# Antibody variants against a Snodgrassella Cro/Cl family transcriptional regulator

Target, the Cro/Cl family regulator: MELKSYLSQERGRSTNMARALNTSPGFITMIANGRKAVPPQKAVAIEQYTNGLVTRKDLRPLDYAKFWPELAD

Starting antibody Fv, numbered sequentially along each chain: VH: EVQLVQSGAEVKKPGSSVKVSCKASGYIFNYYNLSWVRQAPGQGLEWMGEIIILFGWTYYAQKFQGRVTITADESTSTAYMELSSLRSEDTAVYYCARVFLPGGATQDYWGQGTLVTVSS VL: NFMLTQPHSVSESPGKTVTISCTRSSGSIGSSFVQWYQQRPGSAPTTVIYRNTNRPSGVPDRFSGSIDSSSNSASLTISGLKTEDEADYYCQSRDYSKRVFVFGGGTKLTVL

Backbone model:
């Protein structure tokens, strides 16, 4: 699912995710709204944090295959 | 070449503990979760637990809650599963497996298995 | 937790088609992805289907996966059956709320 959709399903998800990733809720909001690119390492961390509900492919839909060629098929 | 190499077979007495290691190579260790799955002789696969290495979070099957401890050492790219208070029914092959979340949480690479025999 | 129920054994002749079912006991089969593993005697399992329908590289296209919402089940279908397909097959899914894996009981495929 998209990160924005995930964050909207329950109050406090943005703050909790930011804490687990050692970043700010503002950064999480910016990447969820498409205002900032998701760094590849953060994409993997968000995928693990969300138990695979938000994948690295969801977070970088246009270029994920450049960073993770194993996902291209 | 992704590899998961497990420690050798063990023979244990009832009431003791066993600690099986799983050394990972060929990928970035904390980019993937690891799960532990066992198989008693002639039986099916039984999931024991999972570690999310990046966060140090562990989740266990209820059957093993209180007897199993899963840990990871990022400096050696090695995971461990310790099972305590062993009984004869814990005789099984123990596998570690890498969890690939984009693939629907498939276990995409497996260790060779570690036979643990519990006998008096 | 939900359970995944598989037939204990199935058999079919070479060249024919076999279908192995995997029925979920509670909640929707569509709420999480289903994987299928093949295990030959003395070997670790290997993935033959992931994300309900996808084949890993190197798995023949005669292996296919499907989901049936009406029967609340997943199926593994093997067409053009070969003697090397004789193995144990396991379905697997995930309970996302509890972060646990659930395996089916396994199906022994015999190729006669």
């Amino acid at each position: 699912m998209e990160l924005k959709s995930y964050l909207s399903q329950e109050r406090g998800r943005s703050t909790n995710m930011a804490r687990a990733l050692n970043t700010s809720p503002g950064f999480i909001t910016m990447i969820a709204n498409g205002r900032k690119a998701v760094p590849p390492q953060k994409a993997v961390a968000i995928e693990q944090y969300t138990n695979g509900l938000v994948t690295r492919k969801d977070l970088r839909p246009l270029d994920y295959a450049k960073f993770w060629p194993e996902l291209a098929d | 070449e992704v590899q998961l190499v497990q420690s050798g077979a063990e023979v244990k007495k009832p009431g003791s503990s066993v600690k099986v290691s799983c050394k990972a190579s060929g990928y970035i260790f904390n980019y993937y979760n690891l799960s532990w799955v066992r198989q008693a002789p002639g039986q099916g696969l039984e999931w024991m637990g999972e570690i999310i290495i990046l966060f140090g979070w562990t989740y266990y099957a209820q059957k093993f809650q209180g007897r199993v401890t899963i840990t990871a050492d990022e400096s050696t790219s090695t995971a461990y599963m310790e099972l305590s208070s062993l009984r004869s029914e814990d005789t099984a092959v123990y596998y570690c497996a890498r969890v690939f979340l984009p693939g629907g949480a498939t276990q995409d690479y497996w260790g060779q298995g570690t036979l643990v025999t519990v006998s008096s | 937790n939900f359970m995944l129920t598989q037939p204990h054994s199935v058999s079919e002749s070479p060249g024919k088609t076999v279908t192995i079912s995997c029925t979920r006991s509670s909640g929707s089969i569509g709420s999480s992805f289903v994987q299928w593993y093949q295990q030959r005697p003395g070997s670790a399992p290997t993935t033959v289907i992931y994300r309900n329908t996808n084949r890993p590289s190197g798995v023949p296209d005669r292996f296919s996966g499907s989901i049936d919402s009406s029967s609340n089940s997943a199926s593994l279908t093997i067409s053009g059956l070969k003697t090397e397909d004789e193995a144990d097959y396991y379905c697997q899914s995930r309970d996302y709320s509890k972060r646990v894996f659930v395996f089916g009981g396994g199906t022994k495929l015999t190729v006669l």

All structures and binding outcomes here are computed predictions rather than laboratory measurements.

## Design 1

Problem: Is the heavy-chain F55L/L101I variant a poorer binder than the starting antibody, our initial reference?

Solution: Yes, it is predicted to be poorer. In the reference, heavy-chain F55 lies against target A20, L21, Q48 and Y49, while heavy-chain L101 meets target E47, Q48 and G52. Both replacements stay hydrophobic but change shape, which may spoil the fit. The variant cannot be placed reliably, and neither mutation can be blamed alone.

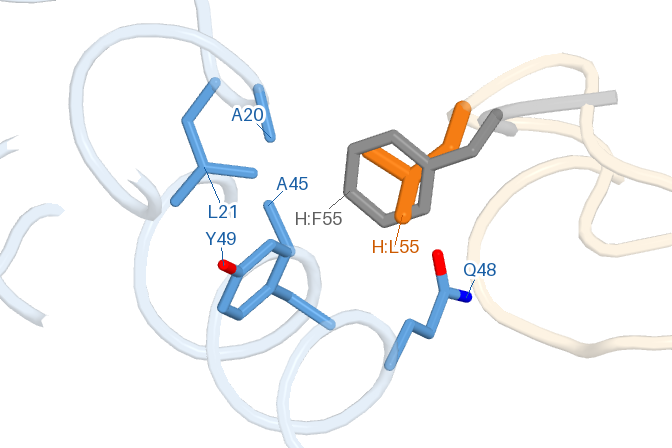
Heavy-chain F55L, with the old side chain gray, the new one orange, and target A20, L21, A45, Q48 and Y49 blue. Each close-up shows one of several predicted models, with close polar atoms joined by dashes; the text goes by what most predictions agree on, which may be fewer bonds.

## Design 2

Problem: Does heavy-chain L54M improve, impair or maintain binding?

Solution: It likely maintains binding in the prediction. At this CDR-H2 position, methionine rests against target A45 and Q48 just as leucine does, suggesting that either hydrophobic side chain serves. Elsewhere, heavy-chain L101 gains contact with target N51, and heavy-chain P102 loses target R56. The reference stays.

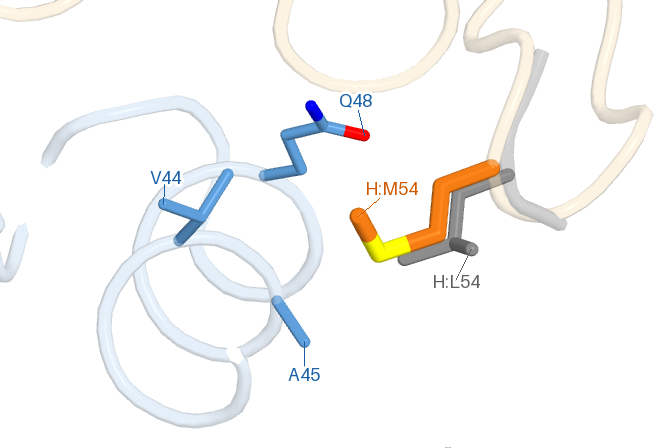
Heavy-chain L54M beside target V44, A45 and Q48.

## Design 3

Problem: Is heavy-chain G103R an improvement over the reference?

Solution: Yes, a predicted improvement. Glycine at this CDR-H3 position makes no lasting contact, whereas arginine forms a hydrogen bond to the backbone of target E70. Its long side chain probably carries a donor across a gap that glycine cannot span. G103R is carried forward in the new reference.

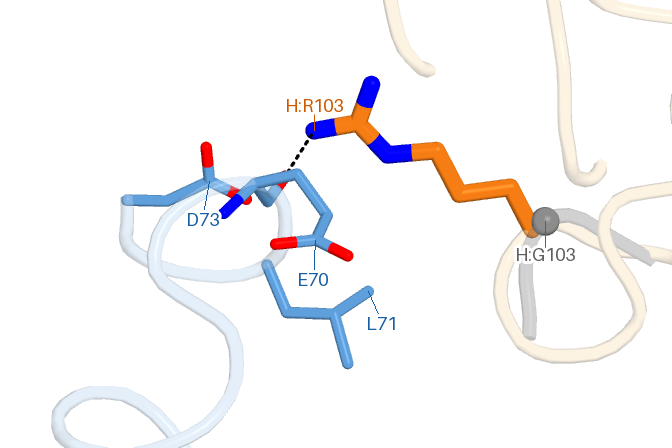
Heavy-chain G103R with target E70, L71 and D73.

## Design 4

Problem: What is the binding verdict on heavy-chain P102W?

Solution: Unfavorable, with much weaker predicted binding. This CDR-H3 proline sits against target E47, R56 and L71. Tryptophan keeps L71 but otherwise meets target T55 and K57, and neighboring heavy-chain L101 loses target G52. The large indole may disturb how the loop settles.

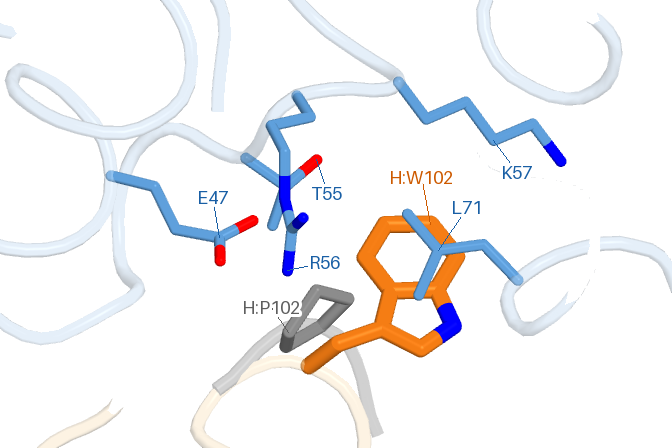
Heavy-chain P102W among target E47, T55, R56, K57 and L71.

## Design 5

Problem: Suppose you might order heavy-chain P102R. Does it bind better or worse than the reference?

Solution: Far worse; predicted binding drops sharply. No reliable bound arrangement emerges, so contacts cannot explain the result. One possibility is that a long, positive side chain is poorly suited to a site near target R56 and K57. Proline stays.

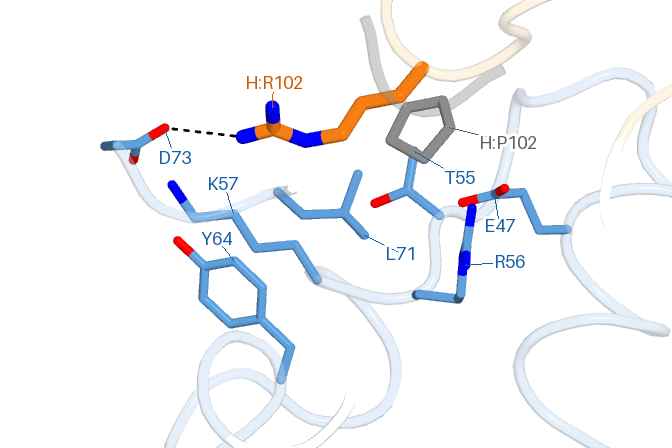
Heavy-chain P102R with target residues including E47, R56, K57 and L71.

## Design 6

Problem: Is the heavy-chain N33P/light-chain R94S variant a poorer binder than the reference?

Solution: No, it is predicted to be better. Heavy-chain position 33, in CDR-H1, only grazes target Q48 before and after, and light-chain R94S, in CDR-L3, gives up a hydrogen bond to target N51. Heavy-chain P102 also loses target R56. However, heavy-chain I52 now touches target Q48, and light-chain R99 bonds to that residue's backbone. The benefit may therefore come from loops settling around Q48, though neither mutation can take sole credit. Both join the reference.

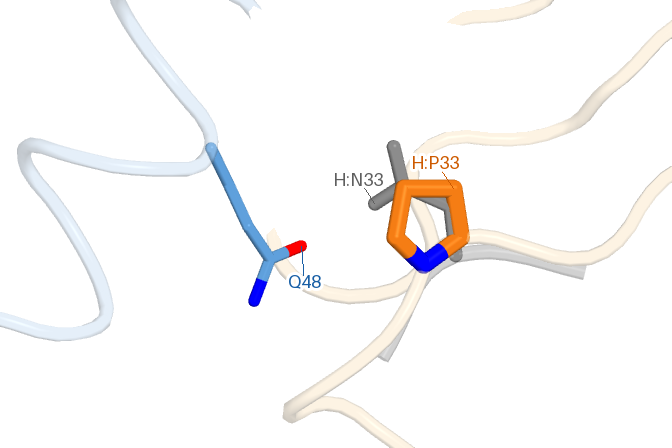
Heavy-chain N33P near target Q48.

## Design 7

Problem: Would you expect heavy-chain P33E/F100N to improve, impair or maintain binding?

Solution: It is expected to impair binding. Heavy-chain F100, in CDR-H3, covers target E70 and L71, but the smaller, polar asparagine scarcely reaches L71. Heavy-chain E33 only brushes target Q48 and N51. Elsewhere, heavy-chain F55 loses target A20, although heavy-chain Y31 and L101 gain contacts. Lost aromatic packing is a plausible cause, but the mutations are not tested separately.

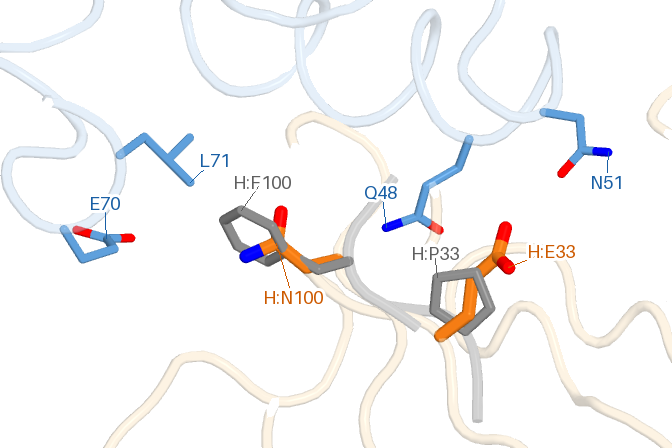
Heavy-chain P33E/F100N with target Q48, N51, E70 and L71.

## Design 8

Problem: Does heavy-chain F55I improve on the reference?

Solution: No, it is a predicted step backward. The CDR-H2 phenylalanine spans target A20, L21, A45, Q48 and Y49, whereas isoleucine misses A20 and A45. New contacts from heavy-chain L54 to target V44 and heavy-chain L101 to target N51 do not appear to compensate. A flat ring probably covers this largely hydrophobic patch better than a short, branched side chain.

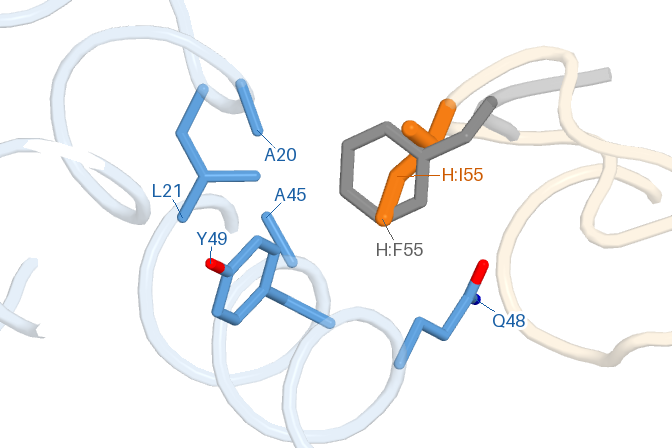
Heavy-chain F55I with target A20, L21, A45, Q48 and Y49.

## Design 9

Problem: What is the verdict on heavy-chain Y31Q?

Solution: Indifferent, with no real change in predicted binding. In CDR-H1, glutamine preserves tyrosine's contact with target V44 and its backbone hydrogen bond to target Q48. Both the glutamine and heavy-chain Y32 also bond to target R56. These additions bring no evident benefit, perhaps because they replace bonds to water. The reference keeps tyrosine.

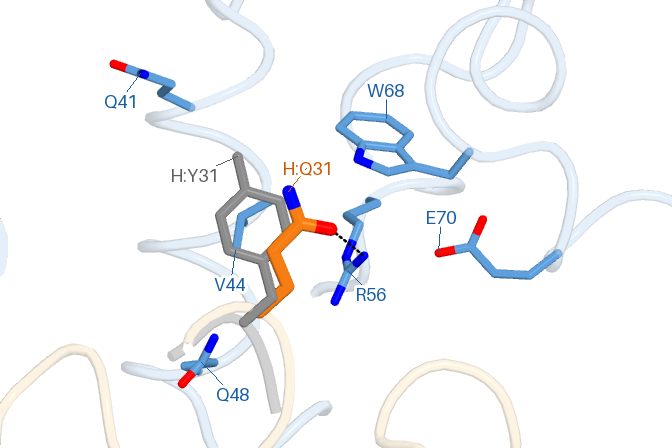
Heavy-chain Y31Q with target residues including V44, Q48 and R56.

## Design 10

Problem: If you order light-chain Y96F, should you expect better or worse binding?

Solution: Neither; predicted binding is about the same. Both rings at this CDR-L3 position lean on target L53, and the hydrogen bond to target N51 comes from the antibody backbone, so the hydroxyl seems dispensable. Heavy-chain Y32 gains a bond to target R56, but the reference stands.

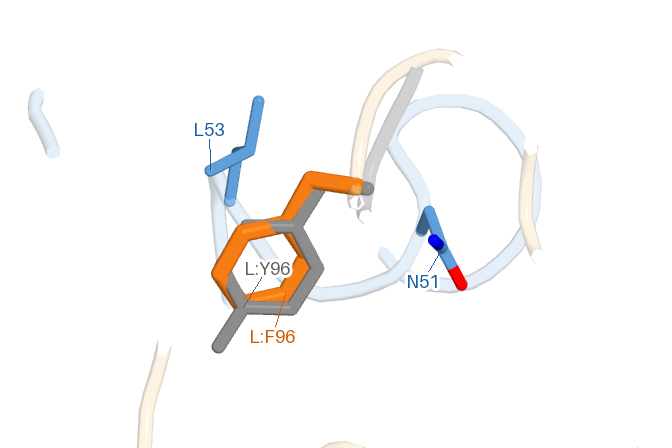
Light-chain Y96F beside target N51 and L53.

## Design 11

Problem: Is the heavy-chain L101F variant a poorer binder than the reference?

Solution: Yes, it is modelled as poorer. Phenylalanine retains the CDR-H3 leucine's contacts with target E47, Q48 and G52 and adds N51. Next door, heavy-chain P102 regains target R56, but heavy-chain F100 loses target E70. The contacts give no clear explanation, though the larger ring may crowd the loop.

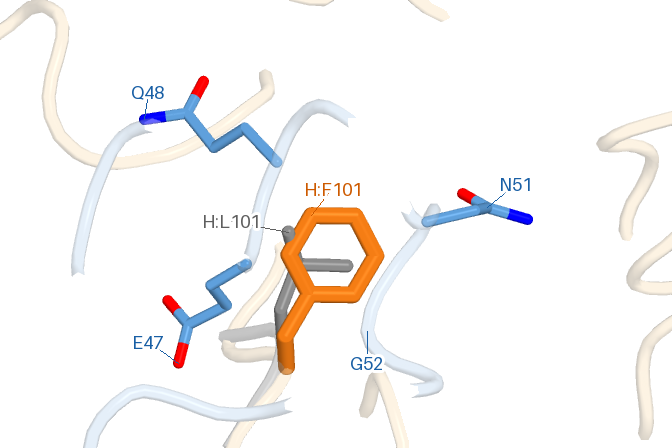
Heavy-chain L101F among target E47, Q48, N51 and G52.

## Design 12

Problem: Is heavy-chain F55W/light-chain R99L likely to improve, impair or maintain binding?

Solution: It is predicted to impair binding severely. Tryptophan covers the same patch as phenylalanine and adds a hydrogen bond to the backbone of target A45. In CDR-L3, leucine still touches target N51 but cannot reproduce arginine's bonds to the backbone of target Q48 and Y49. Light-chain Y96 also loses its bond to N51. These polar losses are a plausible cause, although tryptophan may contribute.

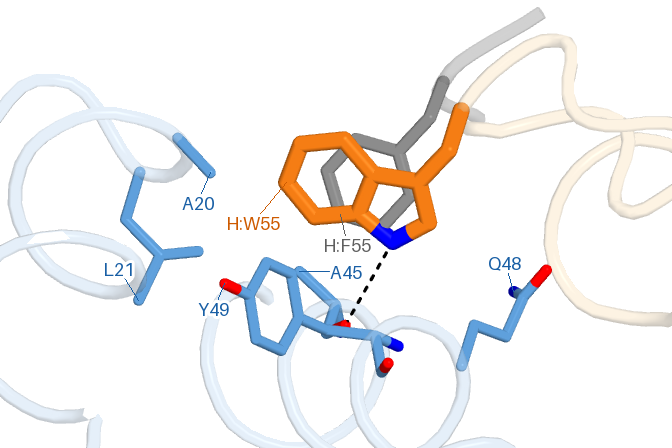
Heavy-chain F55W with target A20, L21, A45, Q48 and Y49.

## Design 13

Problem: Is heavy-chain F55I/light-chain R99Y an improvement over the reference?

Solution: No, it is a large predicted step backward. Isoleucine reaches only target L21 and Y49. Tyrosine keeps contact with target N51 and the bond to the Y49 backbone, but loses the bond to Q48. F55I alone costs less against the same reference, so R99Y appears to add harm. Arginine can donate hydrogen bonds to neighboring carbonyls together, which a hydroxyl probably cannot match.

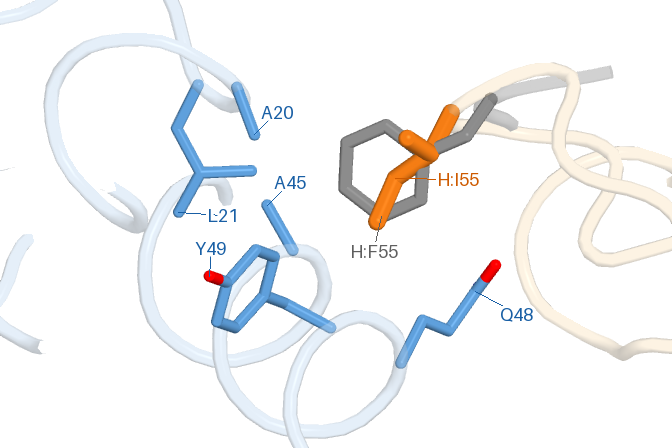
Heavy-chain F55I beside target A20, L21, A45, Q48 and Y49.

## Design 14

Problem: What is the binding verdict on heavy-chain P102S?

Solution: Favorable, with stronger predicted binding. Proline rests against target E47 and L71, and serine trades that packing for a hydrogen bond to E47. Heavy-chain L101 also picks up target N51. A small hydroxyl suits a carboxylate partner, and removing proline's constraint may help the loop adjust. P102S enters the reference.

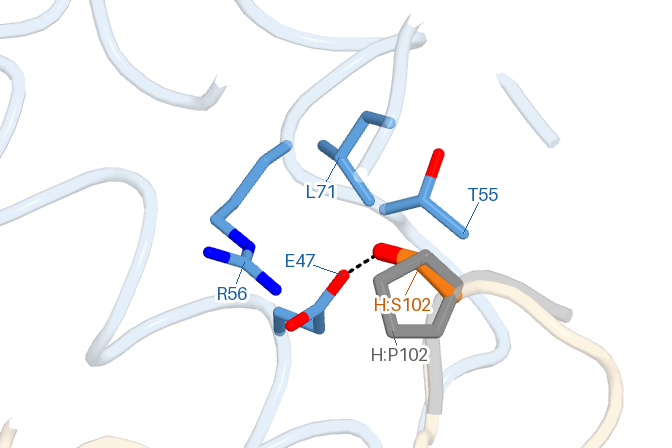
Heavy-chain P102S with target E47, T55, R56 and L71.

## Design 15

Problem: You are considering ordering heavy-chain I52V. Does it bind better or worse than the reference?

Solution: Neither; it is computed to be about the same. Valine is one carbon smaller but still reaches target Q48 from CDR-H2, so the extra carbon seems to add little. The reference keeps isoleucine.

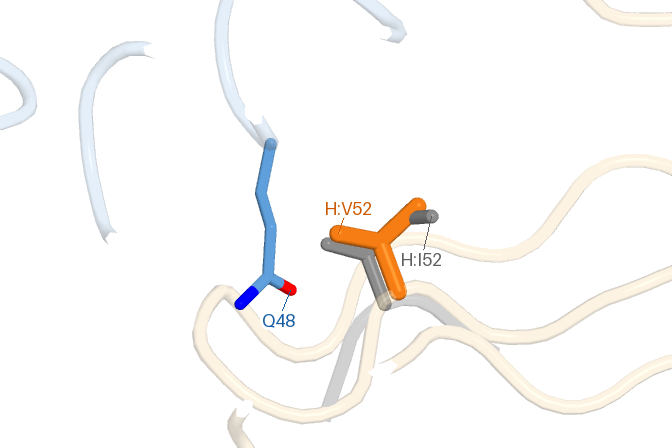
Heavy-chain I52V next to target Q48.

## Design 16

Problem: Is the light-chain Y96W variant a poorer binder than the reference?

Solution: No, it is predicted to be equivalent. Tryptophan preserves the backbone hydrogen bond to target N51 and the contact with target L53, while adding packing against N51. Together with Y96F, this suggests tolerance for different aromatic rings. Tyrosine stays.

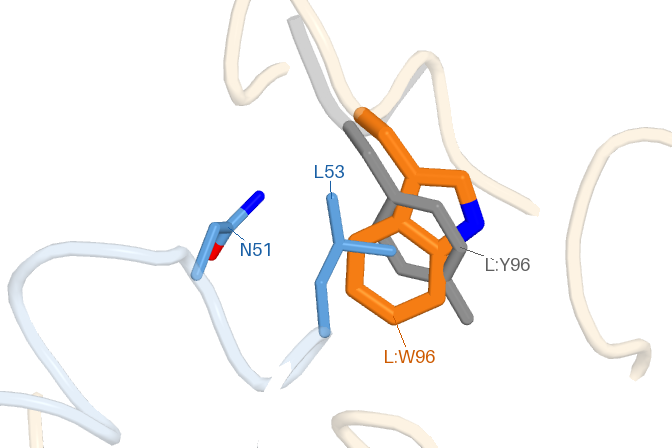
Light-chain Y96W beside target N51 and L53.

## Design 17

Problem: Does heavy-chain A105P improve, impair or maintain binding?

Solution: It is expected to maintain binding. Neither residue at this CDR-H3 position consistently touches the target. Heavy-chain S102 exchanges its bond to target E47 for contact with target T55, and light-chain Y96 loses target L53. The E47 bond therefore seems not to be essential. The reference is unchanged.

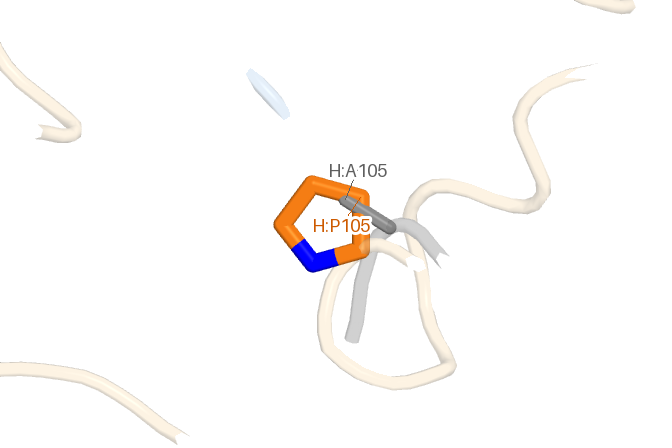
Heavy-chain A105P, with no target residue close enough to draw.

## Design 18

Problem: Is heavy-chain S102Y an improvement over the reference?

Solution: No, predicted binding is on par, and serine stays. Tyrosine replaces the bond to target E47 with packing against target T55, K57 and L71. Heavy-chain I52 loses target Q48, and heavy-chain F100 loses target E70. Tryptophan touches the same residues as tyrosine in design 4 yet fares badly, so these contacts do not explain the difference. Ring shape or the intervening mutations may matter.

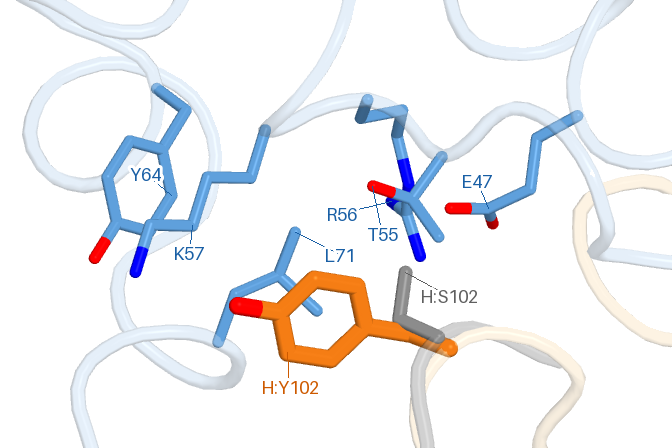
Heavy-chain S102Y with target residues including E47, T55, K57 and L71.

## What the predictions favor

The best overall is design 14, which carries heavy-chain N33P/P102S/G103R and light-chain R94S and is predicted to bind far better than the starting antibody.

Its sequence: VH: EVQLVQSGAEVKKPGSSVKVSCKASGYIFNYYPLSWVRQAPGQGLEWMGEIIILFGWTYYAQKFQGRVTITADESTSTAYMELSSLRSEDTAVYYCARVFLSRGATQDYWGQGTLVTVSS VL: NFMLTQPHSVSESPGKTVTISCTRSSGSIGSSFVQWYQQRPGSAPTTVIYRNTNRPSGVPDRFSGSIDSSSNSASLTISGLKTEDEADYYCQSSDYSKRVFVFGGGTKLTVL

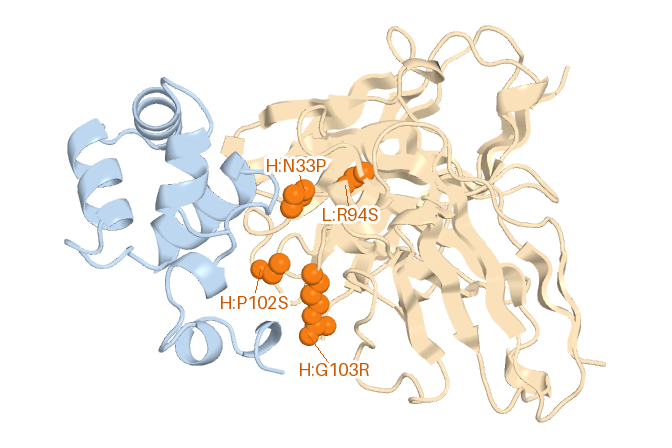
The final complex, with the target pale blue, the antibody pale orange, and side chains that differ from the start as orange spheres.

The predictions favor a binder that surrounds target Q48 and its neighbors with packing and hydrogen bonds. Phenylalanine at heavy-chain 55 covers target A20, L21, A45, Q48 and Y49, supported by heavy-chain I52, L54 and W57. Arginine at light-chain 99 bonds to the backbone of target Q48 and Y49, while the backbones of heavy-chain N30 and Y31 also hold Q48.

In CDR-H3, they favor leucine at heavy-chain 101 and probably an aromatic ring at 100, over target E70 and L71. Serine or tyrosine works at heavy-chain 102. Arginine outperforms glycine at 103, although its bond to target E70 is not seen in the final model, where heavy-chain Y32 bonds to that residue. Heavy-chain P33 and light-chain S94 are supported only as a pair.

Heavy-chain 31, 52, 54 and 105 and light-chain 96 tolerate the mutations tried without a predicted gain. The predictions argue against shrinking heavy-chain F55 to a branched side chain, enlarging heavy-chain L101 to phenylalanine, putting tryptophan or arginine at heavy-chain 102, and giving up the hydrogen bonds of light-chain R99.